# Varying a minibinder against an archaeal PqqD family protein

The starting design is an 83-residue minibinder with three helices, modelled against a PqqD family protein from Archaea. Nothing here was measured at the bench: the structures and the effects on binding are all computed.

Target sequence: MDIFPVRRQVEWTILESGFIEITLDKKLSKIEERVARIVGAPMFVRRPMDEMNSALWLLMDGTRNVREIIEEMDAQFDETISPVDERVSNSIAMFVEIGLVSLTAMKDDYDWDIGPSVI

Starting design: ESEIIKNFSKEILKVFKETRVRIISEELEEGLLSPKNEEKVREFYEEVKSLDIEEMSEEDMIETYEKLAKKMEKLREELLASQ

A model of the two together, with the target as the first chain:
């Protein structure tokens, strides 16, 4: 079984530092906010990412399965994120849980824009 | 390989369970849901809380996550429609 994480269509930019910042700006009613909390739908946040999550975010372009992503993260960060399997898996799981990443069964199995917003 | 995917599938479901249980219990404690909606949310909460991830196969973990994600979407629709 192959699993290909892919960024969902969200607004994001690359900061001068090279780190990623996500912006979600949905105007939700009080009821909609409560429902979103219960079922885990993404809501408004301006969220800068650290170096590891920024690199991971960029790798989740639908062309790499989970093993390939872990291998590239290990090569890039080495001892900094050991054990890399657990750290990367947890980070991907967090992206999925907050609605920023989808899991697909095939390479390039998406039909939306996954690129950054214009700065 | 097979071990990497098993550990990943476990992490997906583990993060899902931990987060959903915490957040939903907080919303239930606030008491702002109608009795009908509270019953629906509590039913989903108990299903998620009862997951025994350590006893699941890799295939069951992903299948269970997908099933629960569909139930969440149905729950979302029901909660919004009742307003």
């Amino acid at each position: 079984m192959d699993i290909f994480p892919v960024r969902r269509q969200v607004e994001w930019t690359i900061l001068e530092s090279g780190f990623i910042e996500i912006t979600l700006d949905k105007k939700l009613s009080k009821i909609e906010e409560r429902v979103a909390r219960i079922v885990g739908a993404p809501m408004f946040v301006r969220r800068p990412m650290d170096e590891m999550n920024s690199a991971l975010w960029l790798l989740m372009d639908g062309t790499r399965n989970v093993r390939e992503i872990i291998e590239e993260m290990d090569a890039q960060f080495d001892e900094t994120i050991s054990p890399v399997d657990e750290r990367v898996s947890n980070s991907i799981a967090m992206f999925v849980e907050i609605g920023l990443v989808s899991l697909t069964a095939m390479k390039d199995d998406y039909d939306w824009d996954i690129g950054p917003s214009v700065i | 390989e097979s071990e990497i995917i098993k550990n990943f599938s476990k992490e997906i479901l583990k993060v899902f369970k931990e987060t959903r249980v915490r957040i939903i219990s907080e919303e239930l404690e606030e008491g702002l849901l109608s009795p009908k909606n509270e019953e629906k949310v509590r039913e989903f909460y108990e299903e998620v809380k009862s997951l025994d991830i350590e006893e699941m196969s890799e295939e069951d973990m992903i299948e269970t996550y997908e099933k629960l994600a569909k139930k969440m979407e149905k729950l979302r629709e029901e909660l919004l429609a009742s307003q």

The binder's first helix supplies much of the interface. Its Phe8 sits among target Ile3, Val66, Ser89, Ile92 and Leu103, while farther along, Arg20, Glu26 and Glu27 form salt bridges. The binder's third helix rests against the target helix bearing Val35, Ile38 and Val39.

Each mutant is made from the current lead and compared with it, beginning with this design.

## 1. Phe16Tyr

What happens when Phe16Tyr adds a hydroxyl to a ring in the first helix?

Result: The mutant scores far below the starting design. Phe16 only grazes target Glu97, and the tyrosine version cannot be placed reliably. There may be little room for a polar group here, but the contacts do not explain so large a drop.

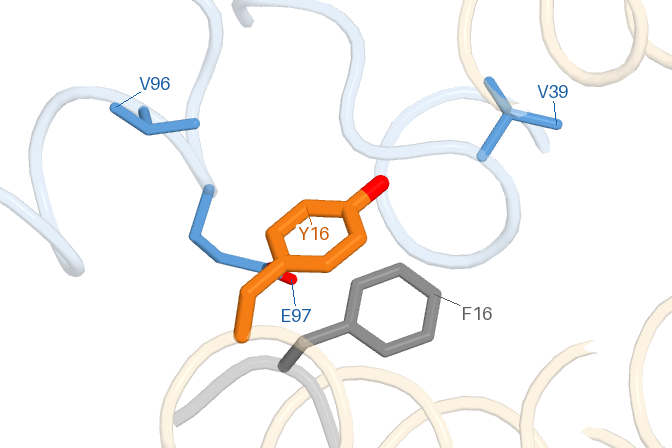
Phe16Tyr is shown with the old side chain in gray, the new one in orange, and target Val39, Val96 and Glu97 in blue. Only one of the repeated predictions is pictured each time, with dashes for its possible hydrogen bonds; some don't hold up in repeat predictions, and the text doesn't count them.

## 2. Phe8Asn

How does Phe8Asn, a small amide in place of a ring, fare?

Result: It is predicted to diminish binding. Phe8 fills a largely hydrophobic patch around target Val66, Ile92 and Leu103. The mutant has no dependable pose, but asparagine is probably too small and polar to cover that surface.

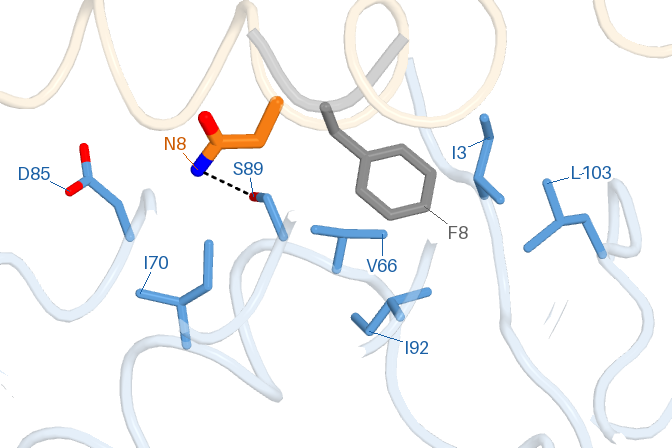
Phe8Asn is shown with target residues including Ile3, Val66, Ile92 and Leu103.

## 3. Glu1Tyr

Does Glu1Tyr, at the binder's very tip, make a difference?

Result: It scores below the current lead. Glu1 makes only glancing contact with target Arg67, and the mutant's placement is uncertain. Losing a negative charge near that arginine could matter, though the evidence is thin.

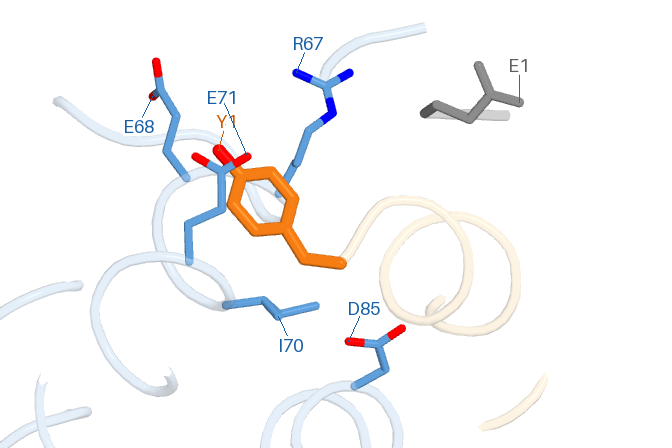
Glu1Tyr is overlaid on the earlier pose, near target Arg67, Glu68 and Glu71.

## 4. Phe8Glu

What does a negative charge do in Phe8Glu?

Result: Predicted binding falls sharply, and no trustworthy pose emerges. Glutamate would give up the ring's packing against target Ile3, Val66 and Ile92, and would likely pay a further price for burying a charge among them.

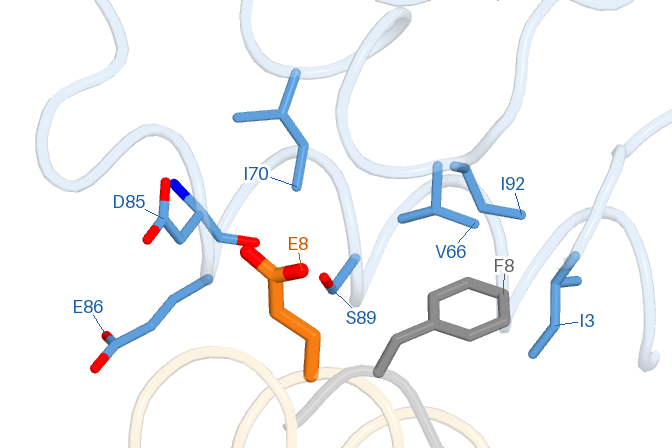
Phe8Glu is overlaid on the earlier pose, among target Ile3, Val66, Ser89 and Ile92.

## 5. Glu26Lys

How does the first helix take the charge reversal Glu26Lys?

Result: The mutant scores below the starting design, which remains the current lead. Glu26 forms a salt bridge with target Arg37. The lysine's position is unresolved, but it presumably turns that attraction into repulsion.

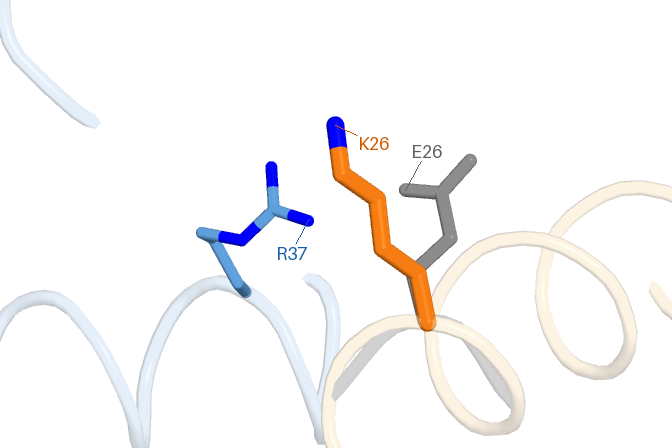
Glu26Lys is overlaid on the earlier pose, beside target Arg37.

## 6. Glu11Ile

What comes of trading an acid for a branched hydrocarbon in Glu11Ile?

Result: The substitution is predicted to boost binding, and this mutant becomes the current lead. Glu11 lies against target Ser89 and Asn90 and hydrogen-bonds to the latter. Isoleucine keeps both neighbours without the hydrogen bond, perhaps because a nonpolar side chain is easier to bury there than a charged one.

Nearby, binder Phe16 settles against target Glu97, while binder Ile12 loses target Val96 and binder Val15 loses target Met94 and Glu97.

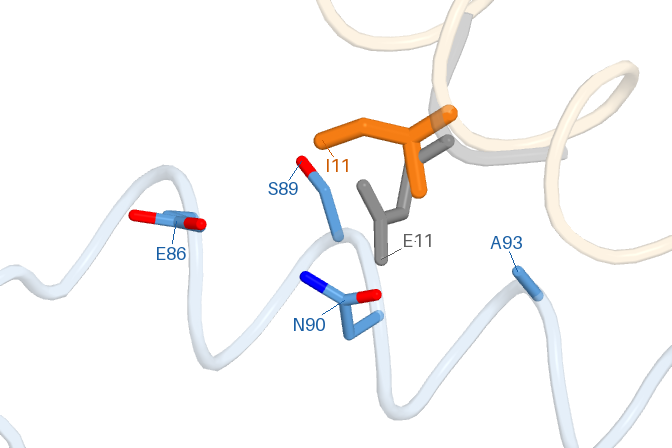
Glu11Ile is shown with target Glu86, Ser89, Asn90 and Ala93.

## 7. Phe8Ile/Leu80Pro

What follows when Phe8Ile/Leu80Pro alters the first and third helices together?

Result: The pair scores far below the current lead and yields no reliable pose. Isoleucine may underfill the space that Phe8 occupies, while proline may distort the helix where Leu80 meets target Val35. The two effects cannot be separated.

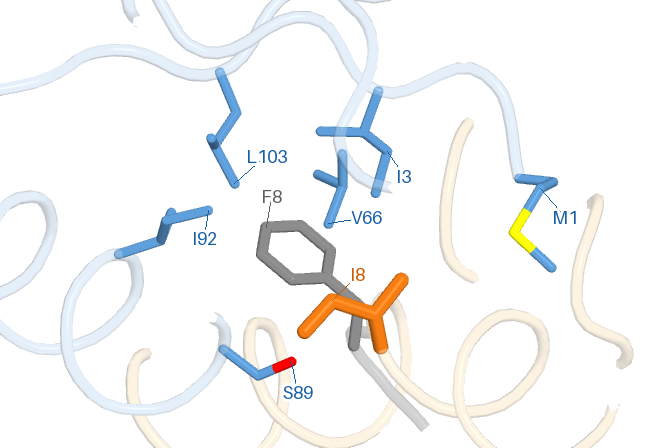
Phe8Ile is shown with target residues including Val66, Ser89, Ile92 and Leu103.

## 8. Phe16Val

How does the smaller side chain of Phe16Val compare?

Result: Binding is predicted to diminish. In the current lead, Phe16 rests against target Glu97, and valine may not reach as far, although its pose is uncertain. Since tyrosine also fares poorly, the position seems to suit both the size and the nonpolar edge of phenylalanine.

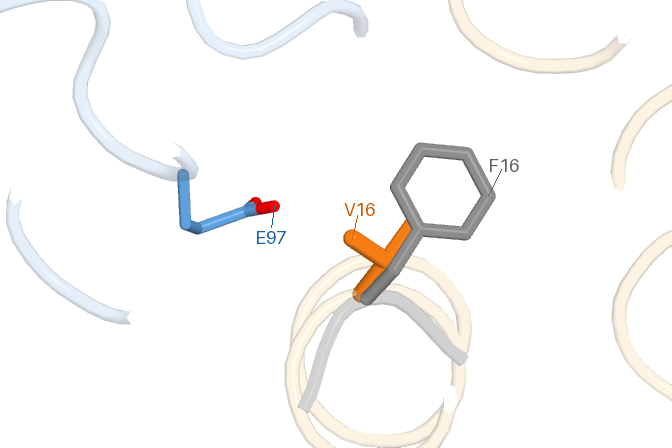
Phe16Val is shown beside target Glu97.

## 9. Arg20Ile

What is the effect of Arg20Ile, another swap of charge for hydrocarbon?

Result: It lands far below the current lead. Arg20 hydrogen-bonds to the backbone of target Arg37 and Ile38 and forms a salt bridge with Glu97, linking two target helices. The mutant cannot be placed with confidence, but an isoleucine side chain can make none of those bonds, which likely explains the loss.

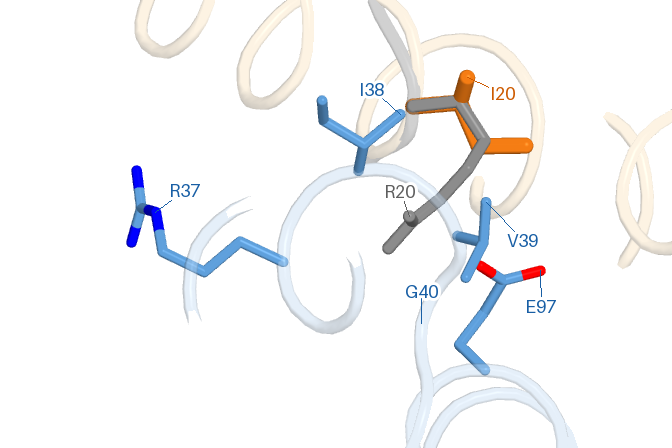
Arg20Ile is overlaid on the earlier pose, with target residues including Arg37, Ile38 and Glu97.

## 10. Glu66Phe

What does Glu66Phe do by placing a ring on the third helix?

Result: This mutant scores above the current lead and replaces it. Glu66 has no consistent partner, whereas phenylalanine lies against target Leu103 and Thr104, plausibly extending the buried surface onto that strand.

Binder Ile5, Ile62 and Tyr65 also pick up target Val66, Ile3 and Leu103, respectively, while binder Ile4 leaves target Arg67.

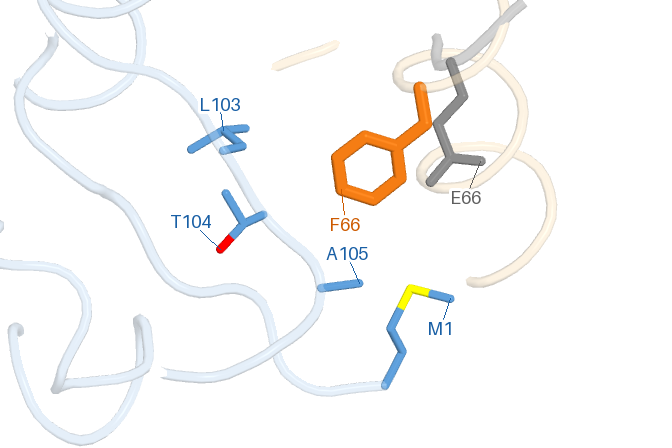
Glu66Phe is shown with target Met1, Leu103, Thr104 and Ala105.

## 11. Phe8Thr/Phe16Tyr

How do the two hydroxyls of Phe8Thr/Phe16Tyr affect the design?

Result: Together they are predicted to diminish binding greatly. Thr8 still touches target Val66 and Ser89 and adds a hydrogen bond to the serine, but loses Ile3, Ile92 and Leu103. Tyr16 only brushes target Glu97. The new bond apparently cannot repay the lost packing, though Phe16Tyr alone is costly in the starting design and could account for much of the drop.

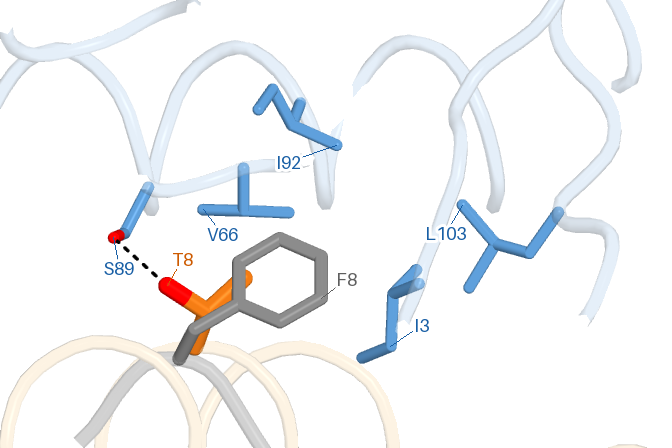
Phe8Thr is shown with target Ile3, Val66, Ser89, Ile92 and Leu103.

## 12. Thr19Arg

What changes with the long, positive side chain of Thr19Arg?

Result: Predicted binding is essentially unchanged, so the substitution is not kept. Thr19 hardly reaches target Glu97, while arginine lies along both Met94 and Glu97 without forming a salt bridge. Any gain may be offset as binder Arg76 and Leu80 lose target Val35 and Glu32, respectively.

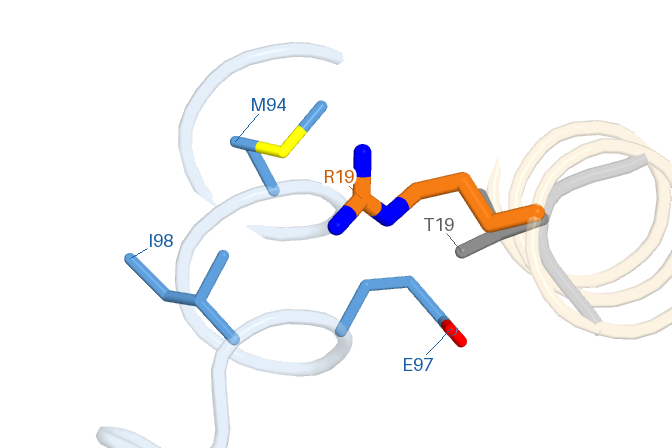
Thr19Arg is shown with target Met94, Glu97 and Ile98.

## 13. Ile12Asn/Ile62Lys

What if two isoleucines turn polar, as in Ile12Asn/Ile62Lys?

Result: The combination scores below the current lead. Ile12 nestles against target Ala93 and Leu103, which asparagine only skims. Lys62 keeps the isoleucine's contacts with target Met1 and Ile3 and adds a hydrogen bond to the Met1 backbone. Looser packing at binder position 12 looks the likelier cause, but neither substitution is tested alone.

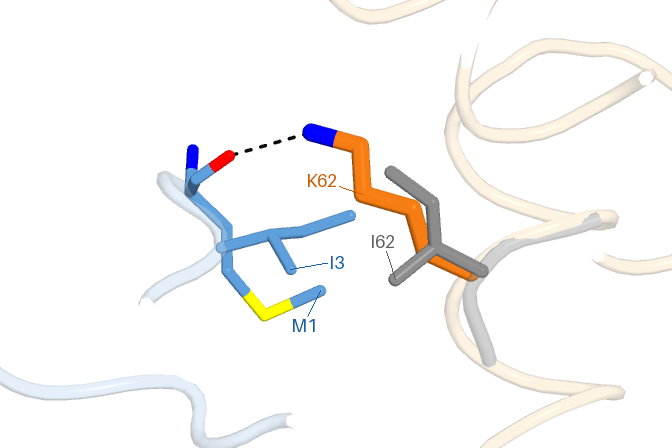
Ile62Lys is shown with target Met1 and Ile3.

## 14. Ile5Leu/Ser9Met

How does Ile5Leu/Ser9Met, on neighbouring turns of the first helix, fare?

Result: The pair is predicted to boost binding, and both substitutions join the current lead. Binder position 5 switches from target Val66 to Ile3, while Met9, like the serine before it, scarcely meets Ile3. Binder Phe66 gains contact with target Ile3 as binder Phe8 and Ile62 lose it, and binder Ile4 returns to target Arg67.

This repacking may help, as may the tendency of leucine and methionine to form helices. Neither substitution can be credited alone.

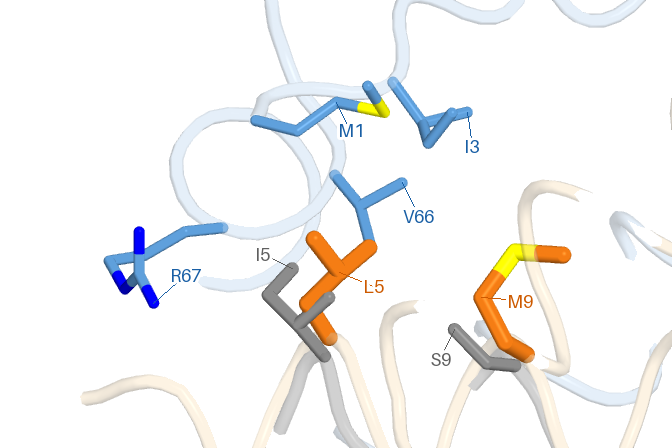
Ile5Leu/Ser9Met is shown with target Met1, Ile3, Val66 and Arg67.

## 15. Leu79Arg

What does Leu79Arg do near the end of the third helix?

Result: It scores about level with the current lead and is not carried forward. Leu79 touches target Val35 and Ile38, whereas arginine finds no lasting partner. The pose shifts, and binder Arg20 loses its hydrogen bonds to the target backbone. The contacts do not explain why these losses cost so little.

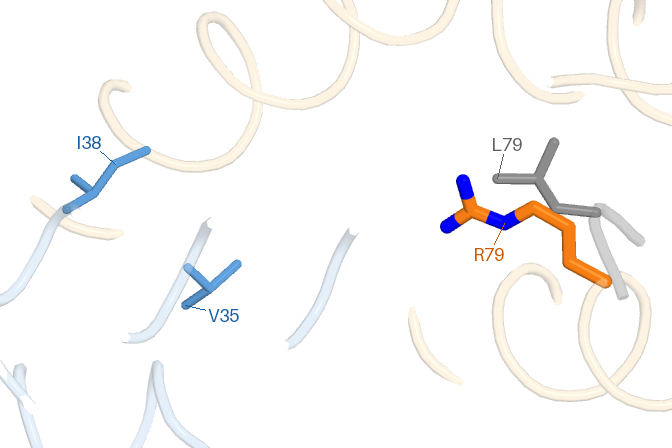
Leu79Arg is shown with target Val35 and Ile38.

## 16. Glu27Trp/Arg76Leu

What happens when Glu27Trp/Arg76Leu makes two charged positions hydrophobic?

Result: Diminished binding is predicted, and the current lead stays. Trp27 still meets target Ile38 but gives up the glutamate's salt bridges to Arg34 and Arg37. Leu76 touches target Val35 and Val39, just as the arginine does. Binder Val15, Phe16 and Arg20 also lose contacts. The missing salt bridges are a plausible cause, though the pairing leaves that unproven.

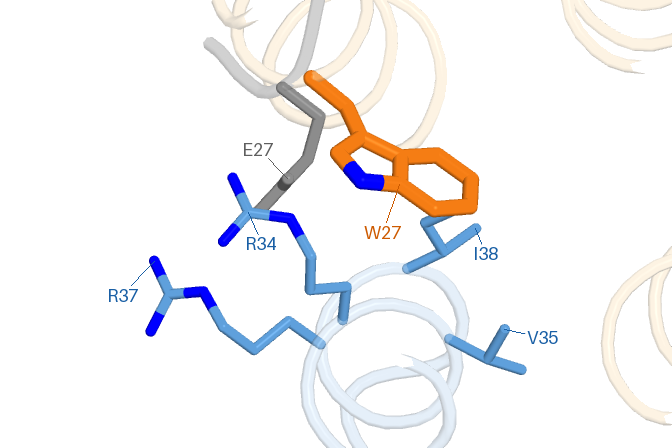
Glu27Trp is shown with target Arg34, Val35, Arg37 and Ile38.

## The final design

The best design of the series is mutant 14, which carries Ile5Leu/Ser9Met/Glu11Ile/Glu66Phe. It scores far above the starting design, and its interface is predicted with confidence.

Final sequence: ESEILKNFMKIILKVFKETRVRIISEELEEGLLSPKNEEKVREFYEEVKSLDIEEMSEEDMIETYFKLAKKMEKLREELLASQ

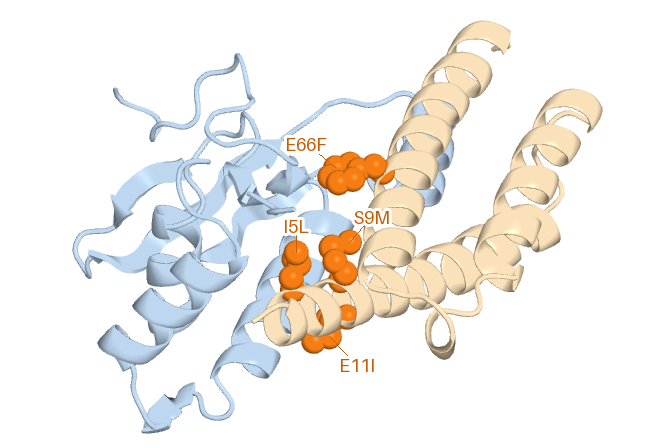
The whole final complex is shown with the target in pale blue, the binder in pale orange, and side chains that differ from the start as orange spheres.

## What does this target want from a binder?

The predictions favor nonpolar side chains over the target surface around Ile3, Val66, Ile92 and Leu103. On the binder, that means phenylalanine at positions 8 and 66, isoleucine at 11 and probably 12, and Leu5 together with Met9. Binder position 16, beside target Glu97, does better with phenylalanine than with tyrosine or valine.

Around target Arg34, Arg37 and Glu97, they favor complementary charges: arginine at binder position 20, where it also reaches the target backbone, and glutamate at 26 and probably 27.

They disfavor small or polar replacements for binder Phe8, and removing or reversing the charges in those salt bridges. Proline in the third helix is suspect on general grounds, while binder positions 19 and 79 each accept arginine with no predicted gain. Hydrophobic substitutions look most promising where the existing charge has no salt-bridge partner on the target and the new side chain has a surface to lie against.